# Designing a minibinder for coenzyme F420:L-glutamate ligase

The target is an archaeal coenzyme F420:L-glutamate ligase.

Target sequence: MNFEEVVKKRASVRKYSDKLPDIKNLIKCIEIANLAPSPGNIALIKYIIIEDQEKIDEIAEACQQDFIRGSQILIVVCSEQKNAETAYESRGKKYTKQHAGAVIEHLLLEITNLGMASCWVGAYSDMILKRILEIPEDIDIEAILPIGYQSRLDKTMQRKKPVLENRIFFGTWKNKYRKPYTKISD

Starting binder sequence: SMSDFSESFLFRVFKRLKFQEGFSEDEAIKALLKLDESGGWDEFDQDDVDTDDVLIAILELAR

Structure prediction before any mutation:
């Protein structure tokens, strides 16, 4: 599968078949995800792989998302700042979130590339999850990723073609003019 | 027969009906039994079946 096909195929899948992902492939996905750019090189991304159904059910309740109960594996993505007290204090949080987003997207793309499916779950109670997973207070939870193989019953809608007319500018904000003229909105 | 399948497999079918397909608890139980009454469980081999297969059969029968 080429890169554009992977990007187009990646979708927020919420129903999974019984086929169990191979842990070695998940570790491969994590290795690839760590190649993502790290603004300021200030963040370390860490992962908790969860296979225990009782733990998955507890996390599903904390997320108030019942579909998580139907997955057999979760990856909980966490971030830790290497040195947050320095010149990056205000930007440190921003750079950490940017790095985490890049890592998570690489992870989702490689999961898709290997024929698996996932969903980026961003809604949860941090306090409840940190208690369930024994995560230290100073570690951030960035995402929960249920992982499996897409069910034939999953009716993920195809994403709409973006309207780029008002989203691309040349030289300065809101300048749509480029010479020679190139029509962007066709 | 439904009795040929493990409790864990049947429970996973039940969970998917309830939490993914919007069945009430009573509706999910009735769906499992209706498939059994129709002989539909006999079309599956426990050693080579995905809960997707069972769910599809249940949803078709409910139509």

All structures and outcomes here are computed predictions, untested by experiment.

## Helix 1 and the target's charged surface

What happens when the starting design, the first reference, receives K15R, Q20E, E21Q and L33Q? Binder K15 forms a salt bridge with target D57 and a hydrogen bond to the target's R69 backbone. Binder Q20 rests against the target's own K15, binder E21 pairs with that lysine, and L33 has no lasting target contact.

Result: Predicted binding is improved, and this mutant becomes the reference. Binder R15 keeps both interactions despite the nearby positive charge of target R69. E20 still lies against target K15, while Q21 gives up the salt bridge. Arginine may span its partners better than lysine, but no single edit can be credited.

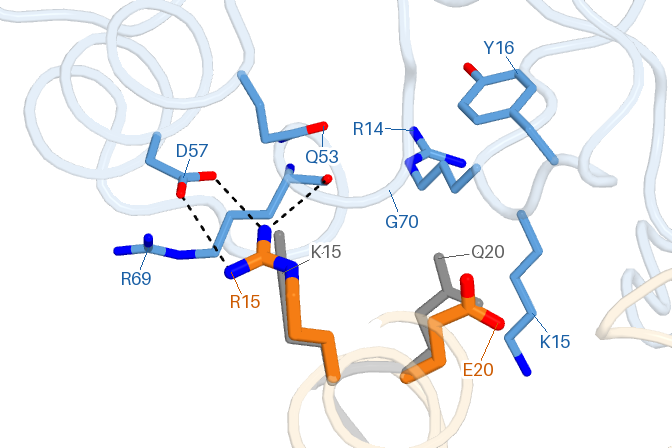
K15R and Q20E near target K15, D57 and R69, with old side chains gray, new ones orange and target residues blue. Here and below, any dashes link polar atoms that lie close in one sampled model; only those that persist from model to model count as bonds in the text.

How do R15Y, R16Y and F19M fare together? Binder R15 links target D57 and R69, R16 hydrogen-bonds to target S151, and F19 lies against target D66 and R69.

Result: The mutant ranks far lower and cannot be placed reliably on the target. Losing the charge that pairs with target D57 is one plausible cause.

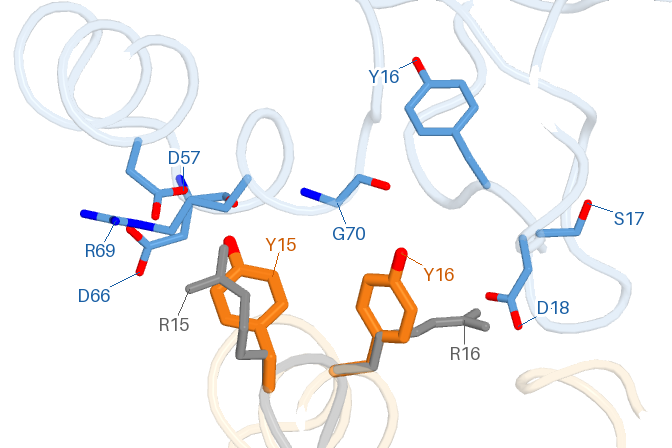
R15Y and R16Y overlaid on the reference pose, near target D18, D57 and R69.

## Around the start of helix 3

What does D52H do alone? Binder D52 nestles against target S17 and S151, hydrogen-bonds to that S151 and the target's R152 backbone, and forms a salt bridge with the same arginine.

Result: Predicted binding is greatly reduced, and the docking becomes uncertain. Histidine is bulkier and mostly neutral, so it probably cannot reproduce the carboxylate's network.

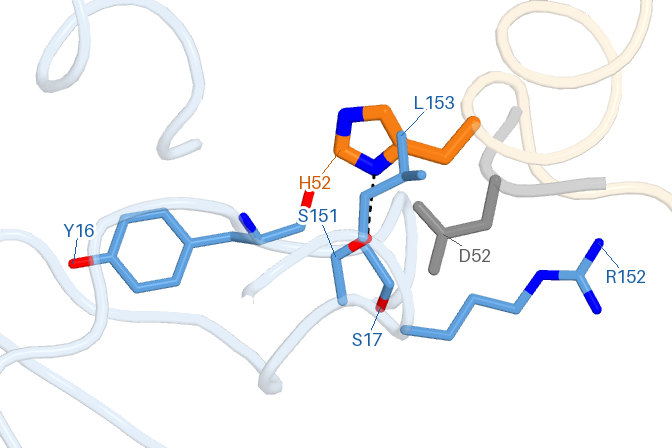
D52H beside target S17, S151 and R152.

Does D50N change the ranking? Binder D50, in the loop before helix 3, touches target S17 and D18 and hydrogen-bonds to the latter's backbone, bringing negative charges close together.

Result: This edit is expected to hurt. N50 only grazes target D18 and R152, and the backbone bond is gone, although binder R15 now touches target Q53. Aspartate's contacts apparently outweigh any repulsion it brings.

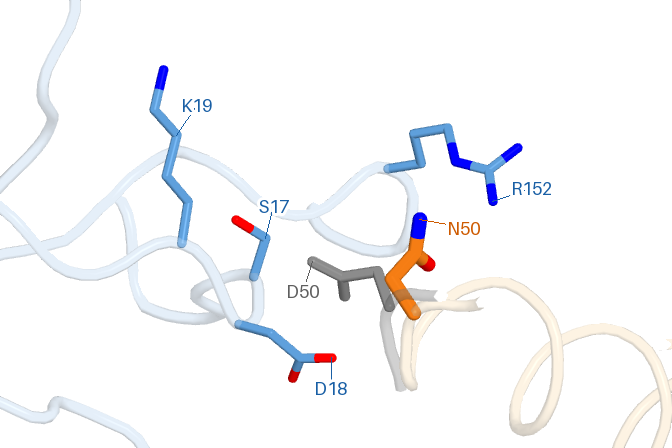
D50N near target S17, D18 and R152.

## Helix 1 and the acidic stretch together

What follows from F19L? The binder's phenyl ring sits against target D66 and R69.

Result: The mutant is inferior by the score. Leucine touches the same residues, so the contacts alone do not explain the drop. A flat ring may cover their side chains more fully.

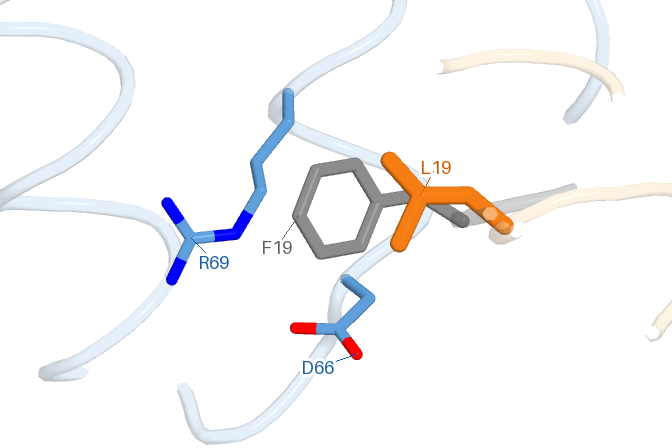
F19L with target D66 and R69.

Where does a mutant with R15K, R16F, F19W and D50H rank? In the reference, R15 pairs with target D57, R16 bonds to target S151, F19 covers target D66 and R69, and D50 holds the target's D18 backbone.

Result: It ranks much lower, with no dependable binding geometry. Lysine at position 15 reaches target D57 in the starting design, so the new rings are likelier causes, though none is isolated.

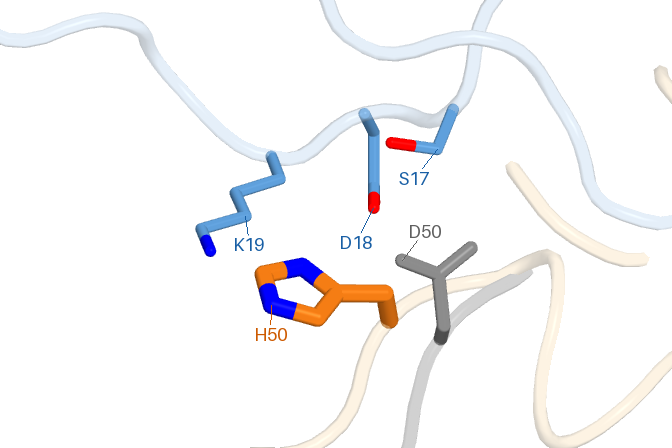
D50H next to target S17, D18 and K19.

What is the effect of R12M, F19M, D52S and D53G? Binder R12 forms a salt bridge with target D18 and bonds to the target backbone at Y16 and S17. F19 meets target D66 and R69, while D52 and D53 both pair with target R152.

Result: The combination is predicted to impair binding severely, and no trustworthy complex emerges. It removes charged partners of both target D18 and R152, which likely contributes.

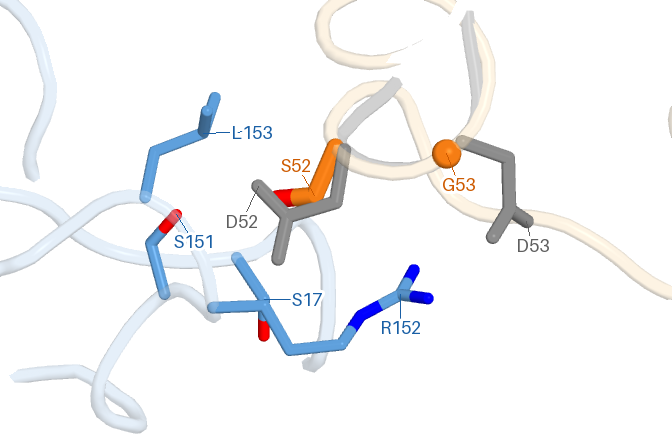
D52S and D53G overlaid on the reference pose, near target S151 and R152.

## The target loop around D18

How does the binder respond to F9Y, R12A, R16Q and L55F? Its F9 just brushes target D18, R12 grips that aspartate and the neighboring backbone, R16 bonds to target S151, and L55 leans on target L153.

Result: Predicted binding is sharply reduced, leaving the binder's position unresolved. Alanine cannot make arginine's polar contacts, a reasonable suspect among these edits.

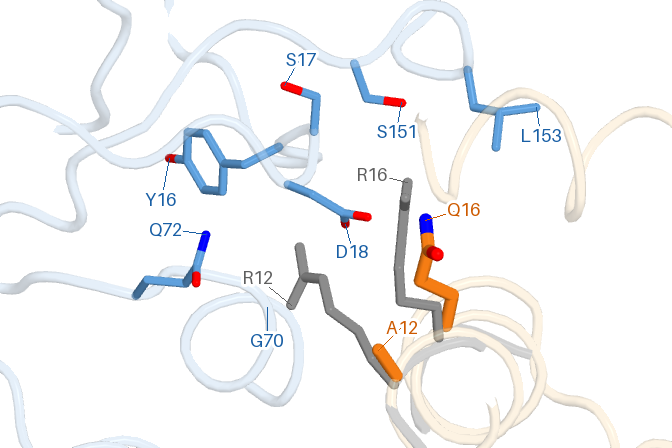
R12A and R16Q overlaid on the reference pose, near target Y16, S17, D18 and S151.

What about F9W, D50Q and T51I? All three binder positions meet target D18: F9 faintly, D50 and T51 through packing and hydrogen bonds.

Result: This mutant is far inferior by the score. W9 finds no stable partner, Q50 bonds to target R152 instead, and I51 touches target D18 without hydrogen bonding. Binder D52 also loses contact with target S17, and I56 with target R152. Packing alone seems a poor substitute for the polar hold on this loop.

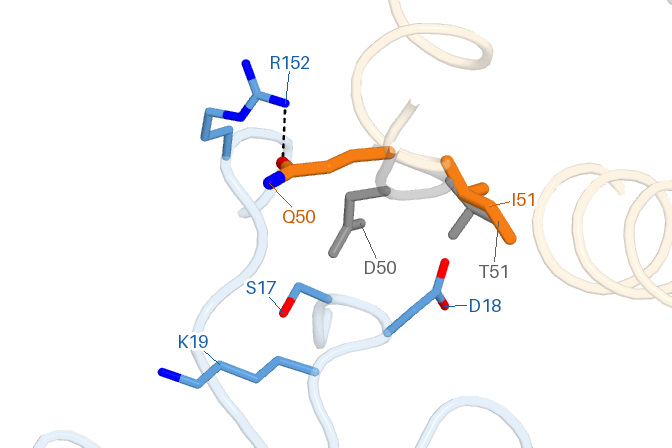
D50Q and T51I near target S17, D18 and R152.

## Contacts with target K15 and R152

How do R12S, R15W, E20P and I56T compare with the reference? Binder R12 and R15 pair with target D18 and D57 respectively, E20 touches target K15, and I56 rests on target R152 and L153.

Result: These edits are expected to hurt badly, and the modelled placement is unreliable. Both arginine charges disappear and proline may distort helix 1, but the effects cannot be separated.

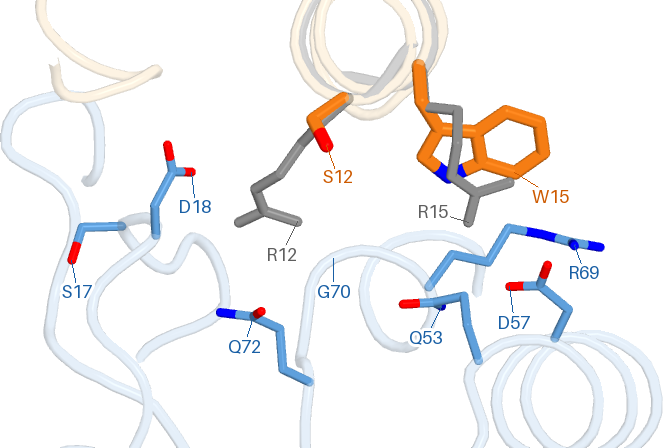
R12S and R15W overlaid on the reference pose, near target D18, D57 and R69.

What comes of D52E, which keeps the charge and adds a methylene group? Binder D52 contacts target S17, S151 and R152.

Result: Predicted binding is greatly reduced, with no well-defined docking. Together with D52H, this suggests that the site needs aspartate's short reach and that negative charge alone is insufficient.

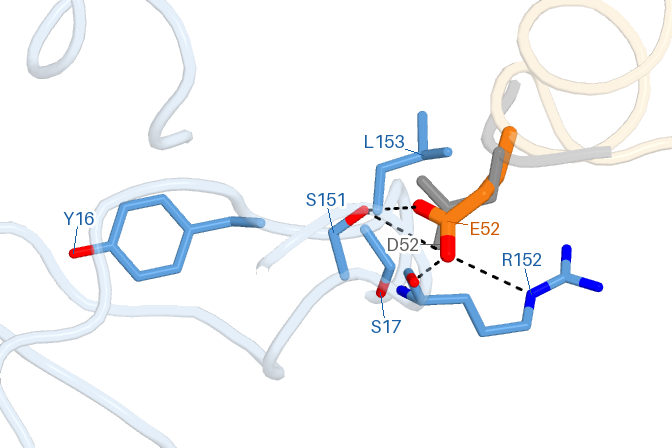
D52E beside target S17, S151 and R152.

Where do E20W, D50K and D53Q leave the design? Binder E20 lies against target K15, D50 bonds to the target's D18 backbone, and D53 pairs with target R152.

Result: It ranks far lower. W20 spreads across target K15, Y16, F67 and G70, and binder R16 trades target S151 for target Y16 and D18. However, K50 lacks the backbone bond, binder Q53 scarcely reaches target R152, and D52 loses its bond to that arginine's backbone. The disrupted acidic stretch probably costs more than tryptophan's added contacts return.

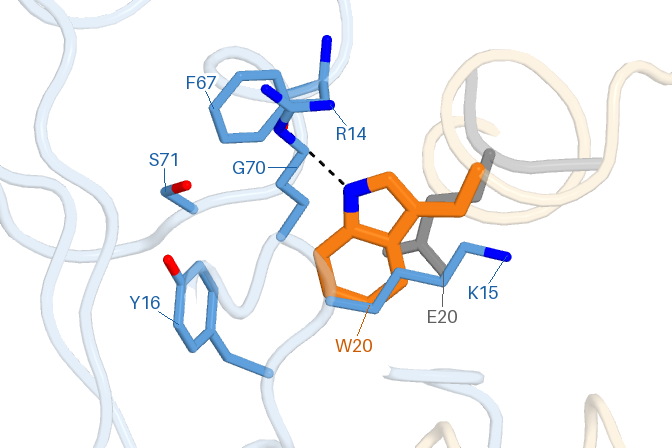
E20W among target K15, Y16, F67 and G70.

## The contact face and its surroundings

Does V13A matter? Binder V13 is in helix 1 and makes no persistent contact with the target.

Result: The edit is predicted to improve binding and joins the reference. A13 has no stable target contact either, but binder R16 gains a salt bridge with target D18. The smaller side chain may let the helix settle differently.

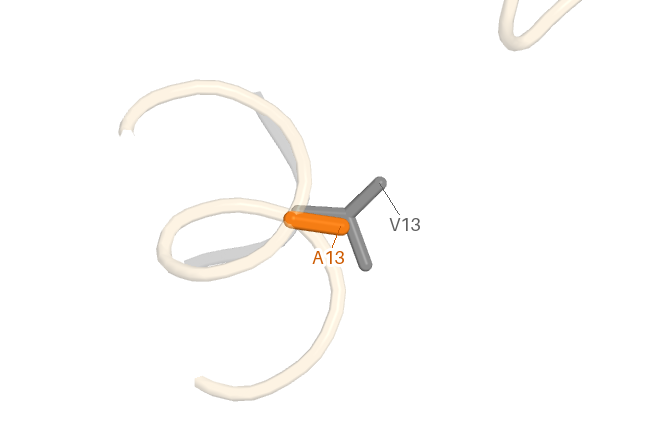
V13A in helix 1 of the binder.

And S3A? Binder S3 lies in the N-terminal loop, without a regular partner on the target.

Result: Predicted binding is essentially unchanged, so the reference keeps serine. Alanine gains no contact, consistent with a position that contributes little.

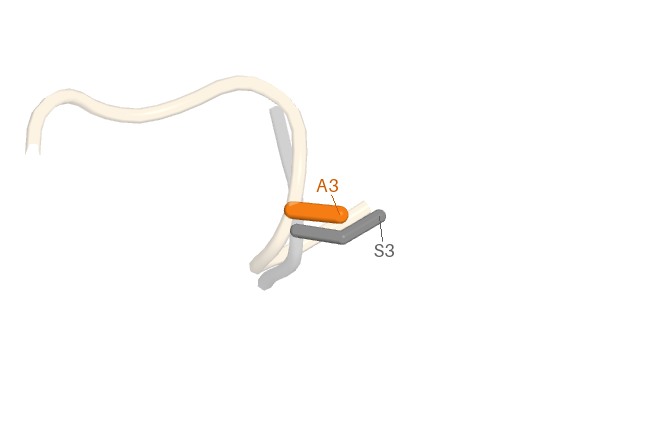
S3A near the binder's N terminus.

What happens with R16H, F19Y and E20V? Binder R16 now engages target D18, S151 and the Y16 backbone. F19 covers target D66 and R69, and E20 touches target K15.

Result: The mutant is markedly inferior by the score. Y19 and V20 keep their neighbors, but H16 retains only the backbone bond, and binder R12 loses its bonds to the target backbone at Y16, S17 and G70. New contacts from D50 to target R152 and L59 to target L153 apparently cannot offset the weakened arginine network.

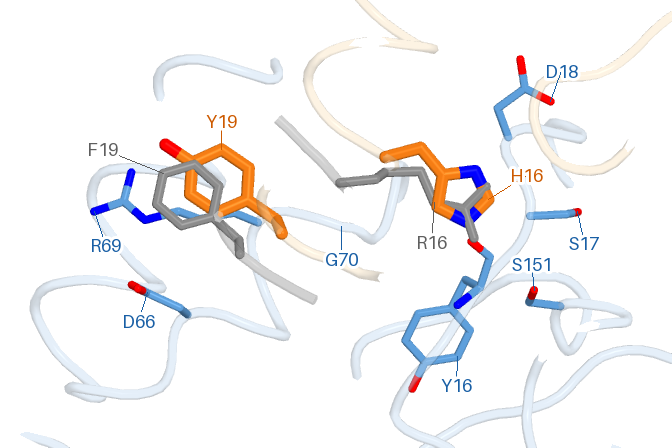
R16H and F19Y near target Y16, D18, D66 and R69.

How do R12I, D53F and L55H fare? Binder R12 holds target D18 and nearby backbone, D53 pairs with target R152, and L55 sits against target L153.

Result: They are predicted to impair binding greatly, and no convincing arrangement is found. Replacing charged partners with hydrophobic ones, and a leucine with a polar ring, plausibly mismatches each site.

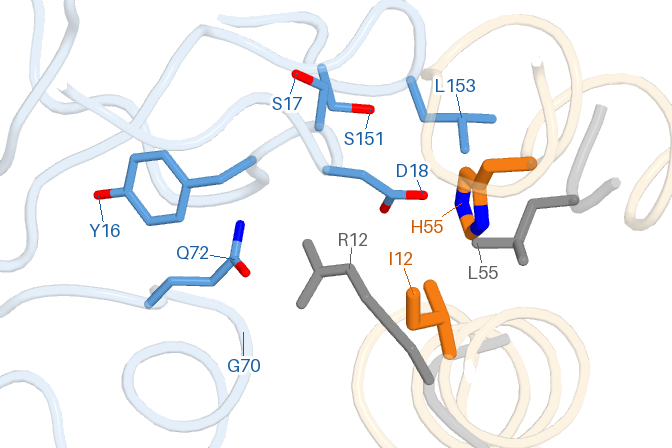
R12I and L55H overlaid on the reference pose, near target D18, G70 and L153.

What do F11N, F23Y and E43K do? Binder F11 is in helix 1, F23 and E43 are in loops, and none consistently touches the target.

Result: This mutant ranks higher and becomes the reference. The new residues also lack lasting target contacts, so contacts do not explain the gain, and no edit can be singled out.

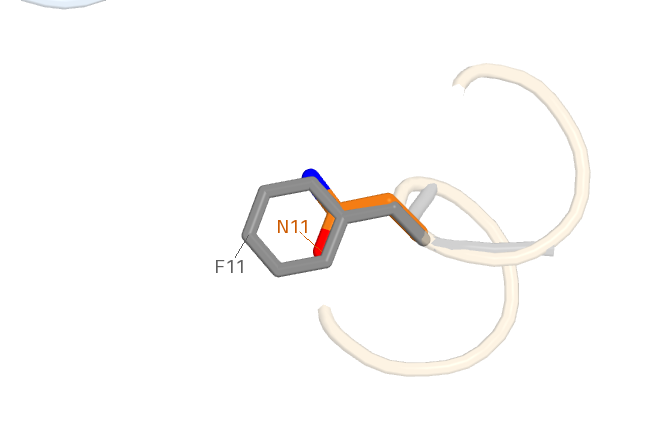
F11N in helix 1 of the binder.

## The whole interface

The best design overall carries F11N, V13A, K15R, Q20E, E21Q, F23Y, L33Q and E43K. It ranks far higher than the start, and its interface is predicted with confidence.

Final binder sequence: SMSDFSESFLNRAFRRLKFEQGYSEDEAIKALQKLDESGGWDKFDQDDVDTDDVLIAILELAR

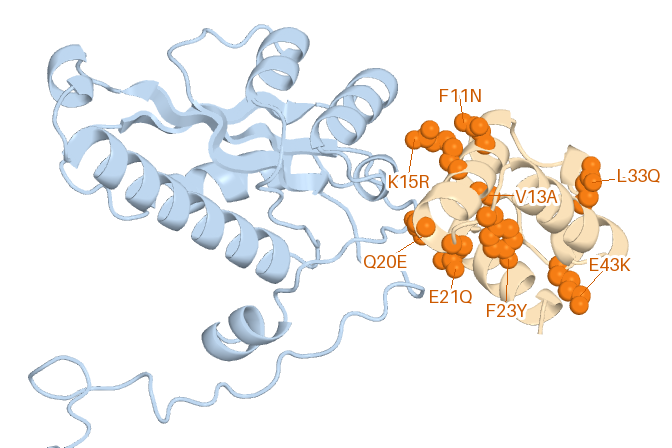
The final complex, with the target pale blue, the binder pale orange and side chains that differ from the start as orange spheres.

On helix 1, the predictions favor arginines at 12 and 16 facing target D18 and its surroundings, and a positive residue at 15 facing target D57. Phenylalanine is preferred to leucine at 19, against target D66 and R69, while E20 rests on target K15.

Around helix 3, they favor D50 and T51 hydrogen-bonding to target D18, D52 and D53 pairing with target R152, and aliphatic L55 and I56 against target L153. Single edits support F19, D50 and especially D52. The other preferences are inferred from contacts and combined edits.

The predictions argue against lengthening D52, neutralizing the acidic stretch, or trading the arginines for uncharged side chains, and extra contacts alone do not ensure a higher rank. They favor preserving this polar network while trying conservative changes on helix 1 and edits outside the contact face.